# A nanobody against L-rhamnose mutarotase

A loop tryptophan, the first of two in a row, was the landmark of this site on L-rhamnose mutarotase from Actinomycetes. The site also took in helical and strand residues. Every structure and binding effect described here was inferred by computation, and none was measured.

Target sequence: MVQRYGMLIRLRPERREEYLRLHAAVWPAVERTLREANIRNFSIFLHDDLLFGYYEYVGEDHDADQARIAADPETQRWWKLTDPCQESLSPREGGAWWTPMEEVWHLAPESLVDEEAP

Starting nanobody: EVQLLESGGGEVQPGGSLRLSCAASGFTTPPLFMSWYRQAPGKQREWVSTIRVTGTANYAESVKGRFTISRDNAKNTLYLQMSSLRAEDTAVYYCATNFSYTSYNDESGFKYWGQGTLVTVKP

Backbone model:
């Protein structure tokens, strides 16, 4: 079963050029860690100072796979470069760094009509 | 199996200092977020500070400049250095963690909580 995740964070305007430069050549170890954690079709879109992230999750335990990503030393070094470019939408509430979004509609791909058993 | 244990609370005079600790066990990897919250008698629980696995920290306005959050990822331990303590800092202090970017399960956004440690600043 594929689960879909949408999330928002603010891009600090003074760091826009650095953020875009970093994402023009994401480190291969970071990409590998994401794939090994069952992340697929991960895109980040930008409008004004708002970053919209979207990915699909094909694994069985999202929390465990998120913890696996967080434990990777190369990913932590990568985040030390991207964290200063970003700002949580709700910093005072202590929640998630990226603000999660509710999915309100999805059009399934045609080739998936025979998939799915719980 | 996941356990958070706060320690370091106690009584202190105004202007004094305390250092709180939170030992996290039952995790095989460092939590993505670790936070301190506090609750004074008869009041709603309030956020104090959060630190990411990267070391990036944020603070509530009421504690900026007086409190410093830190973590030791190798030991899965969270710290709060409190200085210039005031009577209004009197509260039970709670440790909380989350290891998902996208888990936001309540107003605090945290999945695991400790039992709390009492800090009393004498009037």
């Amino acid at each position: 079963m594929v689960q879909r995740y949408g999330m928002l964070i603010r891009l600090r305007p003074e760091r826009r050029e650095e953020y875009l430069r970093l994402h023009a050549a994401v480190w291969p170890a970071v990409e590998r860690t994401l794939r090994e954690a069952n992340i697929r079709n991960f895109s980040i879109f930008l409008h004004d100072d708002l970053l919209f992230g979207y990915y699909e999750y094909v694994g069985e335990d999202h929390d465990a796979d998120q913890a696996r990503i967080a434990a990777d030393p190369e990913t932590q070094r990568w985040w030390k470069l991207t964290d200063p470019c970003q700002e949580s939408l709700s910093p005072r509430e202590g929640g998630a760094w990226w603000t999660p979004m509710e999915e309100v509609w999805h059009l399934a791909p045609e080739s998936l009509v025979d998939e799915e058993a719980p | 199996e996941v356990q958070l244990l706060e320690s370091g609370g106690g009584e202190v005079q105004p202007g004094g200092s305390l250092r709180l600790s939170c030992a996290a066990s039952g995790f095989t990897t460092p939590p993505l977020f670790m936070s301190w919250y506090r609750q004074a008698p008869g009041k709603q629980r309030e956020w104090v500070s959060t630190i990411r696995v990267t070391g990036t920290a944020n603070y509530a306005e009421s504690v900026k400049g007086r409190f410093t959050i830190s973590r030791d990822n190798a030991k899965n331990t969270l710290y709060l250095q409190m200085s210039s303590l005031r009577a209004e800092d009197t509260a039970v202090y709670y440790c909380a963690t989350n290891f998902s970017y996208t888990s936001y399960n309540d107003e605090s956004g945290f999945k695991y909580w400790g039992q709390g440690t009492l800090v009393t600043v004498k009037p």

Numbering ran sequentially along each chain, with no antibody scheme. All edits were to the binder, and each mutant was compared with the template, meaning the best design up to that point.

## Across the binder's CDRs

The starting nanobody could not be placed reliably on the target, so T29M, in CDR1, replaced a threonine with no assignable partner. The mutant ranked worse. Its placement was also uncertain, leaving no contacts to explain the result.

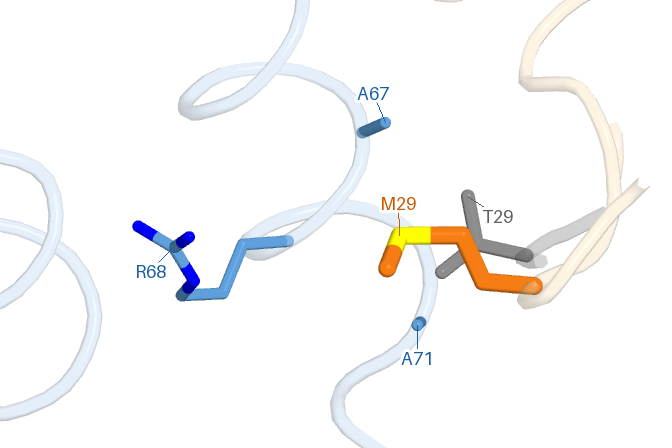
T29M near target A67, R68 and A71, with the old side chain gray, the new one orange and target residues blue. Throughout, dashed lines are the polar contacts of just the one model drawn; the text counts only contacts that most of the models share.

S35I put a branched hydrophobic side chain at the end of CDR1, where the serine's contacts were likewise unknown. The ranking was essentially unchanged. The isoleucine only grazed target G94, apparently too little to matter, and the edit was not kept.

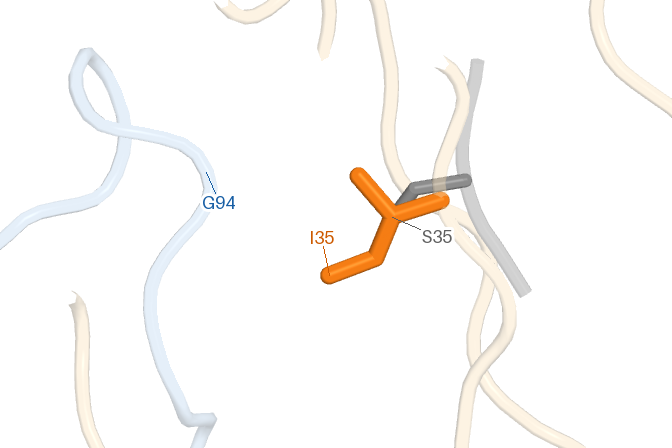
S35I beside target G94.

T50N in CDR2 came together with S100A in CDR3, neither old residue having a defined contact. The pair came out behind in the prediction. There was still no trustworthy pose, and the effects of the two edits could not be separated.

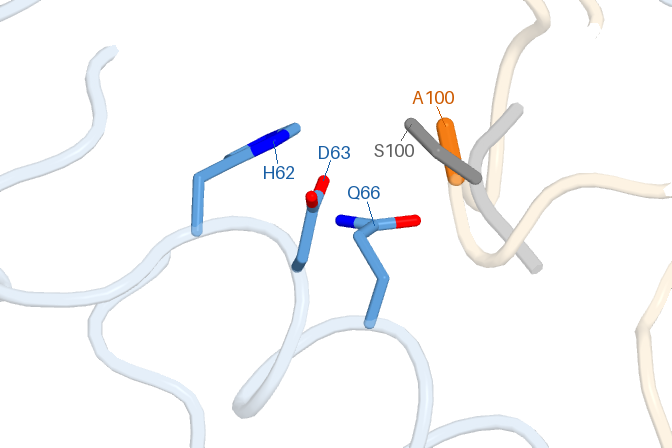
S100A with target H62, D63 and Q66.

F99I and Y101F removed a ring and a hydroxyl, respectively, from CDR3 residues whose partners were unresolved. This was a predicted loss. The complex remained too uncertain to show why.

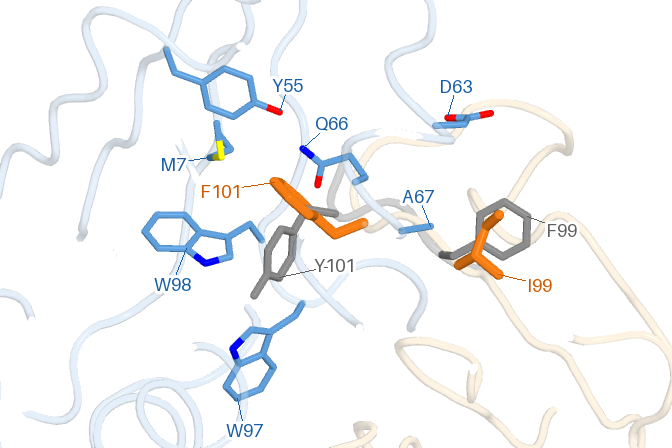
F99I and Y101F among target M7, Y55, D63, Q66, A67, W97 and W98.

R52W exchanged a CDR2 arginine, also without assignable contacts, for a large neutral indole. By the score, the mutant was inferior. Losing the charge may have mattered, but no dependable pose was available to support that idea.

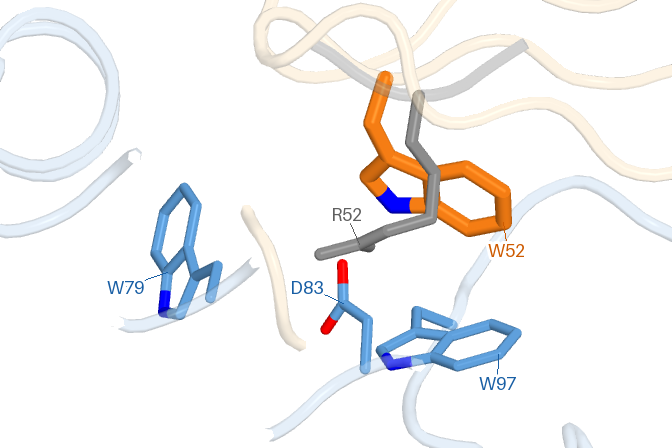
R52W near target W79, D83 and W97.

P31F replaced the second of two adjacent CDR1 prolines, whose position against the target was undefined. It ranked far better and became the template. The nanobody now had a credible pose, yet the phenylalanine made no consistent contact with the target. Removing proline's backbone constraint may have let CDR1 take a more suitable shape, or the ring may have helped packing within the binder.

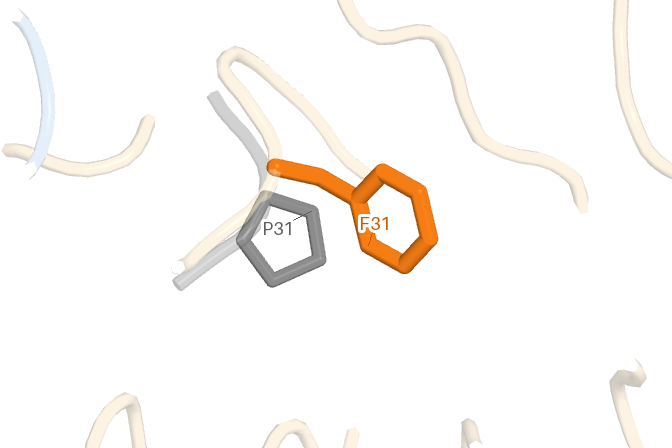
P31F, with no target residue close enough to be drawn.

## CDR3 positions 103 to 105 and the end of CDR1

On the P31F template, Y104R introduced a positive charge in place of a CDR3 tyrosine that had no persistent target contact. The mutant came out behind in the prediction. The arginine found no regular partner either, although binder N105 gained a hydrogen bond to the backbone of target G95. The contacts did not account for the loss.

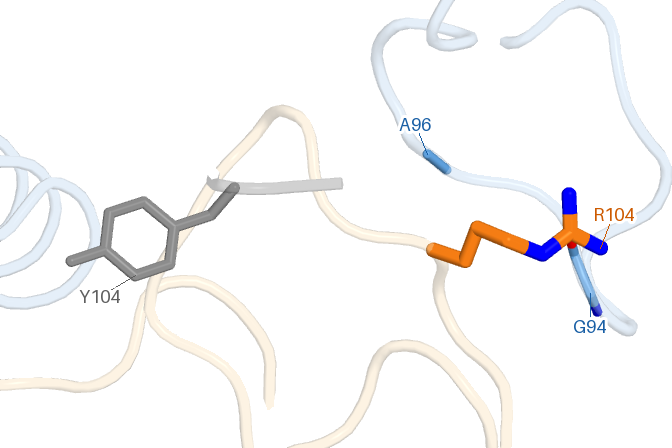
Y104R near target G94 and A96, with the old binder laid onto the new pose.

S35E lengthened a serine that did not steadily touch the target and made it acidic. It ranked worse, even though the glutamate hydrogen-bonded to the backbone of target G95. Since isoleucine had been tolerated here on the earlier template, the cost of stripping water from a carboxylate seemed a likelier cause than size alone.

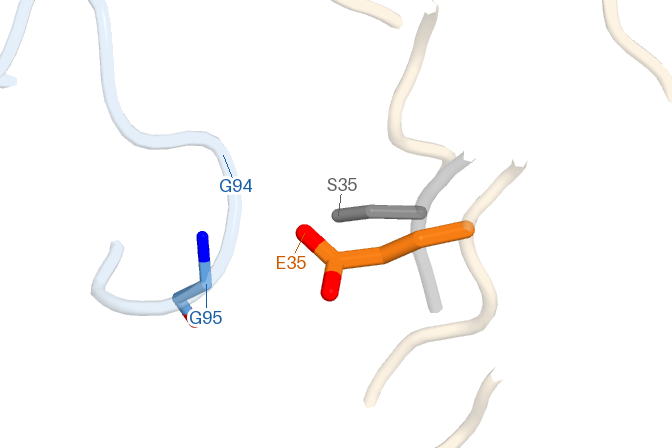
S35E beside target G94 and G95.

S103M placed a flexible hydrophobic chain at a CDR3 serine with no stable target partner. The prediction stayed about level. Methionine did not engage the target either, which probably explained the indifference.

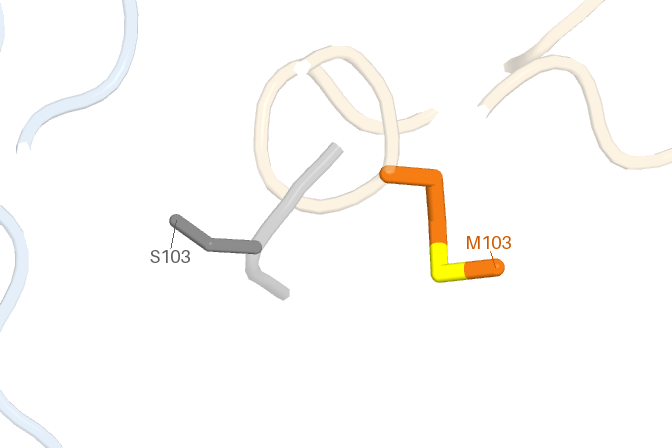
S103M, with the old binder laid onto the new pose and no target residue near enough to draw.

S103K gave the same unengaged serine's place to a long cationic side chain. This ranked about the same as the template. The lysine brushed target P100 and binder N58 settled against target P91, but neither contact appeared to add much, and serine stayed.

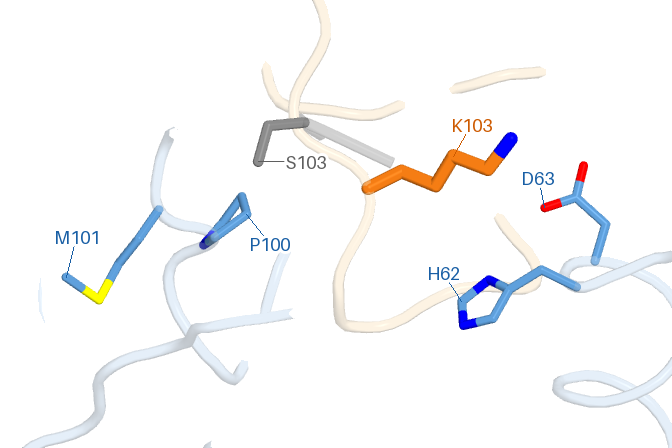
S103K with target H62, D63, P100 and M101.

N105F put an aromatic ring where the template's asparagine had no lasting target contact. The result was a predicted loss. The ring lay against target P100, and binder Y104 now met target A96. These additions did not explain the decline, though the asparagine may have supported the shape of CDR3.

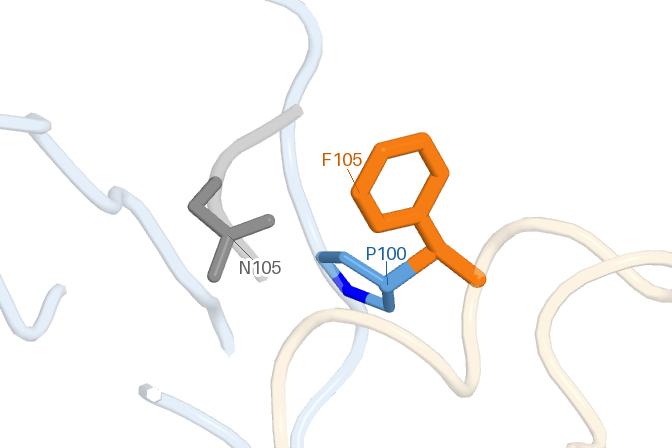
N105F beside target P100, with the old binder laid onto the new pose.

## CDR2 against target D83 and W97

T56R replaced a threonine that both hydrogen-bonded to target D83 and rested against it. The mutant was inferior by the score. The arginine bonded to the backbone of target D83 and Q86 and lay on target W97, while binder Y101 picked up target W79. A short hydroxyl side chain probably suited the spacing to the aspartate better than a long one that had to give up its flexibility.

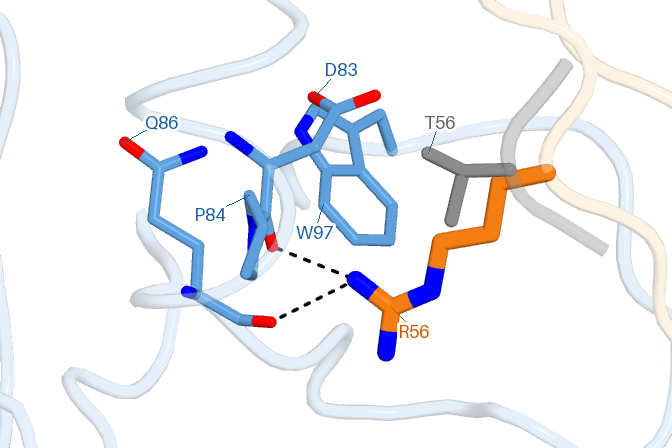
T56R with target D83, P84, Q86 and W97.

R52H altered an arginine that, in this template, formed a salt bridge with target D83 and leaned on target W97. A large predicted loss followed, and the nanobody could no longer be placed with confidence. Histidine, shorter and mostly neutral, presumably could not supply the reach and charge that the aspartate needed.

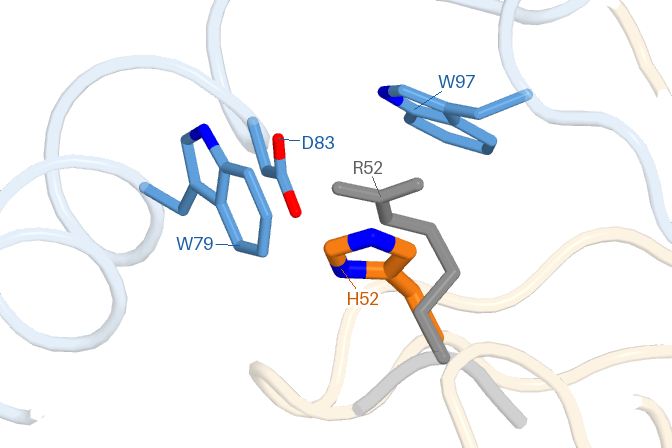
R52H near target W79, D83 and W97.

R52L offered a purely aliphatic substitute for that same link to target D83 and W97. It ranked worse, though less severely than histidine. Leucine kept the W97 contact but lost the salt bridge, and binder S100, Y101 and T102 gained packing against target Q66, W79 and M7, respectively. With tryptophan, histidine and leucine all behind, arginine seemed to do two jobs, of which leucine preserved only the hydrophobic one.

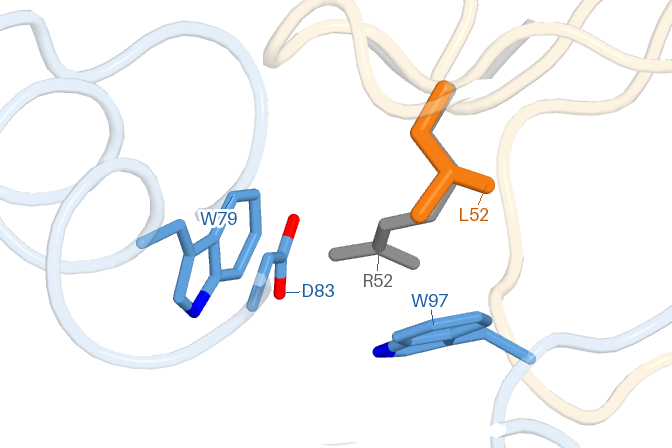
R52L near target W79, D83 and W97.

## CDR1 at the helical alanines and CDR3 at the strands

T29G removed a CDR1 side chain that sat against target A71, while T102F enlarged a CDR3 threonine that only skimmed target A96 and P100. Together they came out far ahead in the prediction, and both were carried into the template.

The glycine had no regular target contact. The phenylalanine nestled among target Y5, M7 and Y55 from the strands, along with H62 and P100, and binder Y101 gained target A96. Filling this largely aromatic and hydrophobic patch was the most visible explanation. Glycine might also have relaxed CDR1, however, and neither edit was tried alone.

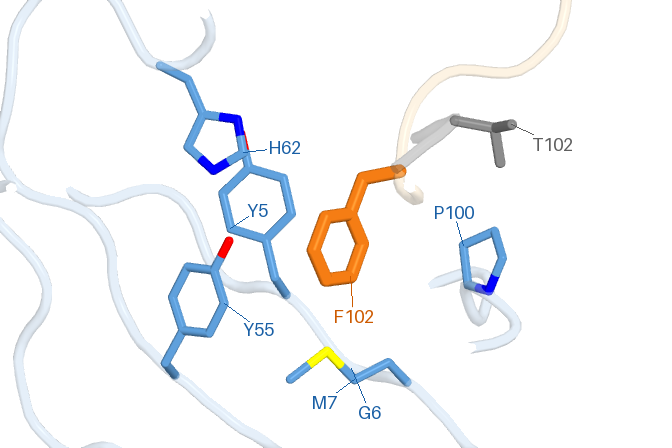
T102F among target Y5, G6, M7, Y55, H62 and P100, with the old binder laid onto the new pose.

Y101W and F102L changed neighbouring rings: the tyrosine lay along target A96, W97 and W98, and the phenylalanine occupied the patch just described. The double mutant ranked worse. The tryptophan met target M7, Y55, Q66 and W98, hydrogen-bonding to Y55 and making a backbone hydrogen bond with Q66. The leucine retained target Y5, M7 and P100 but lost Y55 and H62. Poorer filling at position 102, the departure of residue 101 from target A96 and W97, or both could have outweighed the new bonds.

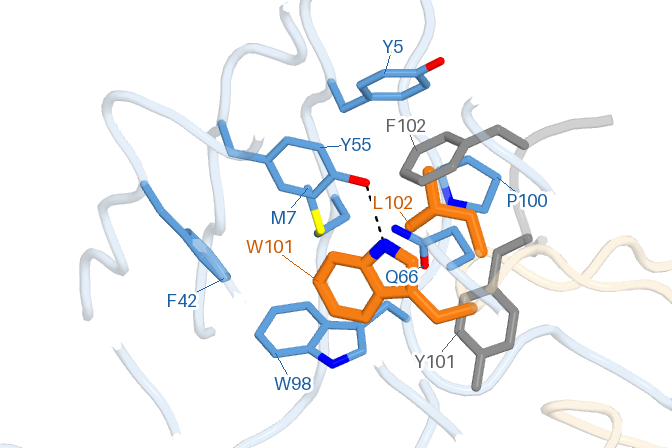
Y101W and F102L with target Y5, M7, Y55, Q66, W98 and P100, the old binder laid onto the new pose.

P30T replaced a CDR1 proline that rested on target A71. This was a predicted gain, and the mutant became the template. The threonine packed against target A70 and A71 and formed a main-chain hydrogen bond with the backbone of target A67, while binder F102 added target G6. Proline lacks an amide hydrogen, so restoring that donor plausibly helped fasten CDR1 to the helix.

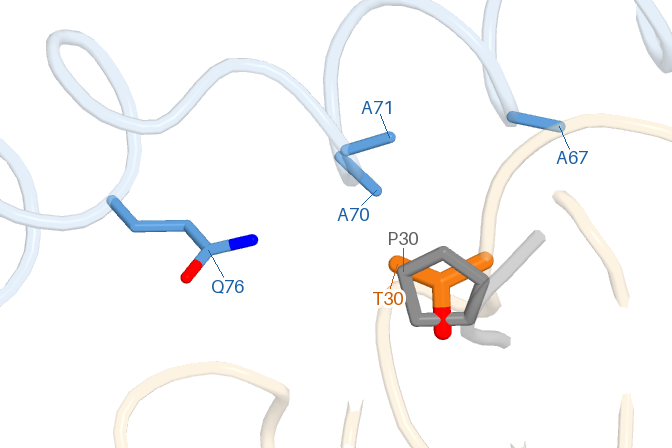
P30T beside target A67, A70, A71 and Q76.

F31Y added a hydroxyl to a ring that now lightly touched target A70, and F102I replaced the ring seated among target Y5, G6, M7, Y55, H62 and P100. The combination was far inferior by the score. The pose shifted, the tyrosine had no consistent contact, and the isoleucine kept only target Y5 and M7. Binder Y101 gained target W79 but lost A96, binder T56 left target W97, and binder S103 lost its hydrogen bond to target D63. As with leucine, a smaller aliphatic residue at position 102 may have failed to fill the patch, although F31Y could have shared the blame.

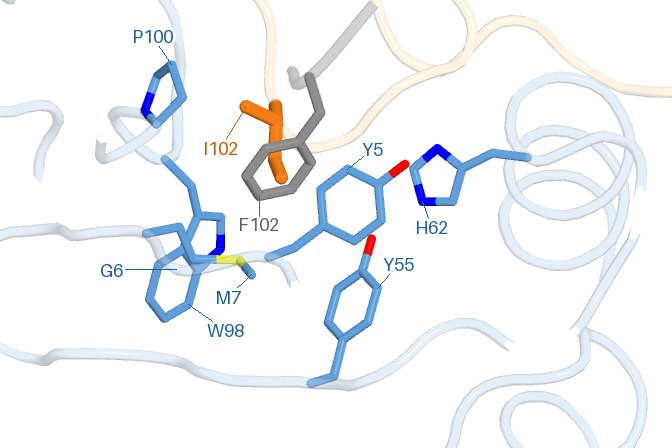
F102I among target Y5, G6, M7, Y55, H62, W98 and P100.

## The whole interface

The best design carried T29G, P30T, P31F and T102F. It ranked far better than the start, and its interface was predicted with confidence.

Final sequence: EVQLLESGGGEVQPGGSLRLSCAASGFTGTFLFMSWYRQAPGKQREWVSTIRVTGTANYAESVKGRFTISRDNAKNTLYLQMSSLRAEDTAVYYCATNFSYFSYNDESGFKYWGQGTLVTVKP

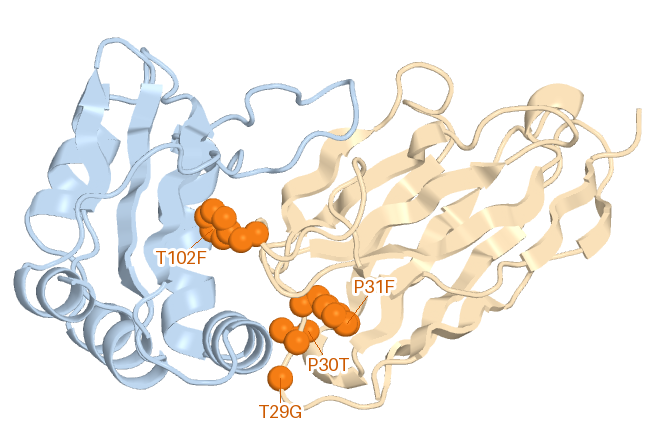
The final complex, with the target pale blue, the binder pale orange and side chains that differ from the start as orange spheres.

The predictions favored a CDR2 organized around target D83, with binder R52 supplying a salt bridge and the short hydroxyl side chains of T54 and T56 supplying hydrogen bonds. Packing surrounded these polar contacts: binder R52 and T56 lay on target W97, and binder L32, V53 and T54 on target W79. Framework W47 of the binder covered the target loop from R92 to G94.

In CDR3, the preferred arrangement was tyrosine at 101 along target A96 to W98 and phenylalanine at 102 against the strands, although these positions were only ever changed in double mutants. Target D63 drew packing from binder F99, a hydrogen bond from S103 and a salt bridge from K111. In CDR1, the predictions favored threonine at 30, with a backbone able to bond to target A67, and phenylalanine at 31, whose benefit seemed indirect.

The choices to avoid, by the same predictions, were proline at binder positions 30 and 31, a neutral residue at 52, arginine at 56 or 104, glutamate at 35, phenylalanine at 105 and probably a smaller aliphatic side chain at 102. Several of these added contacts and still ranked worse, so a new contact was a poor reason to disturb the pairing with target D83 or the aromatic packing of CDR3.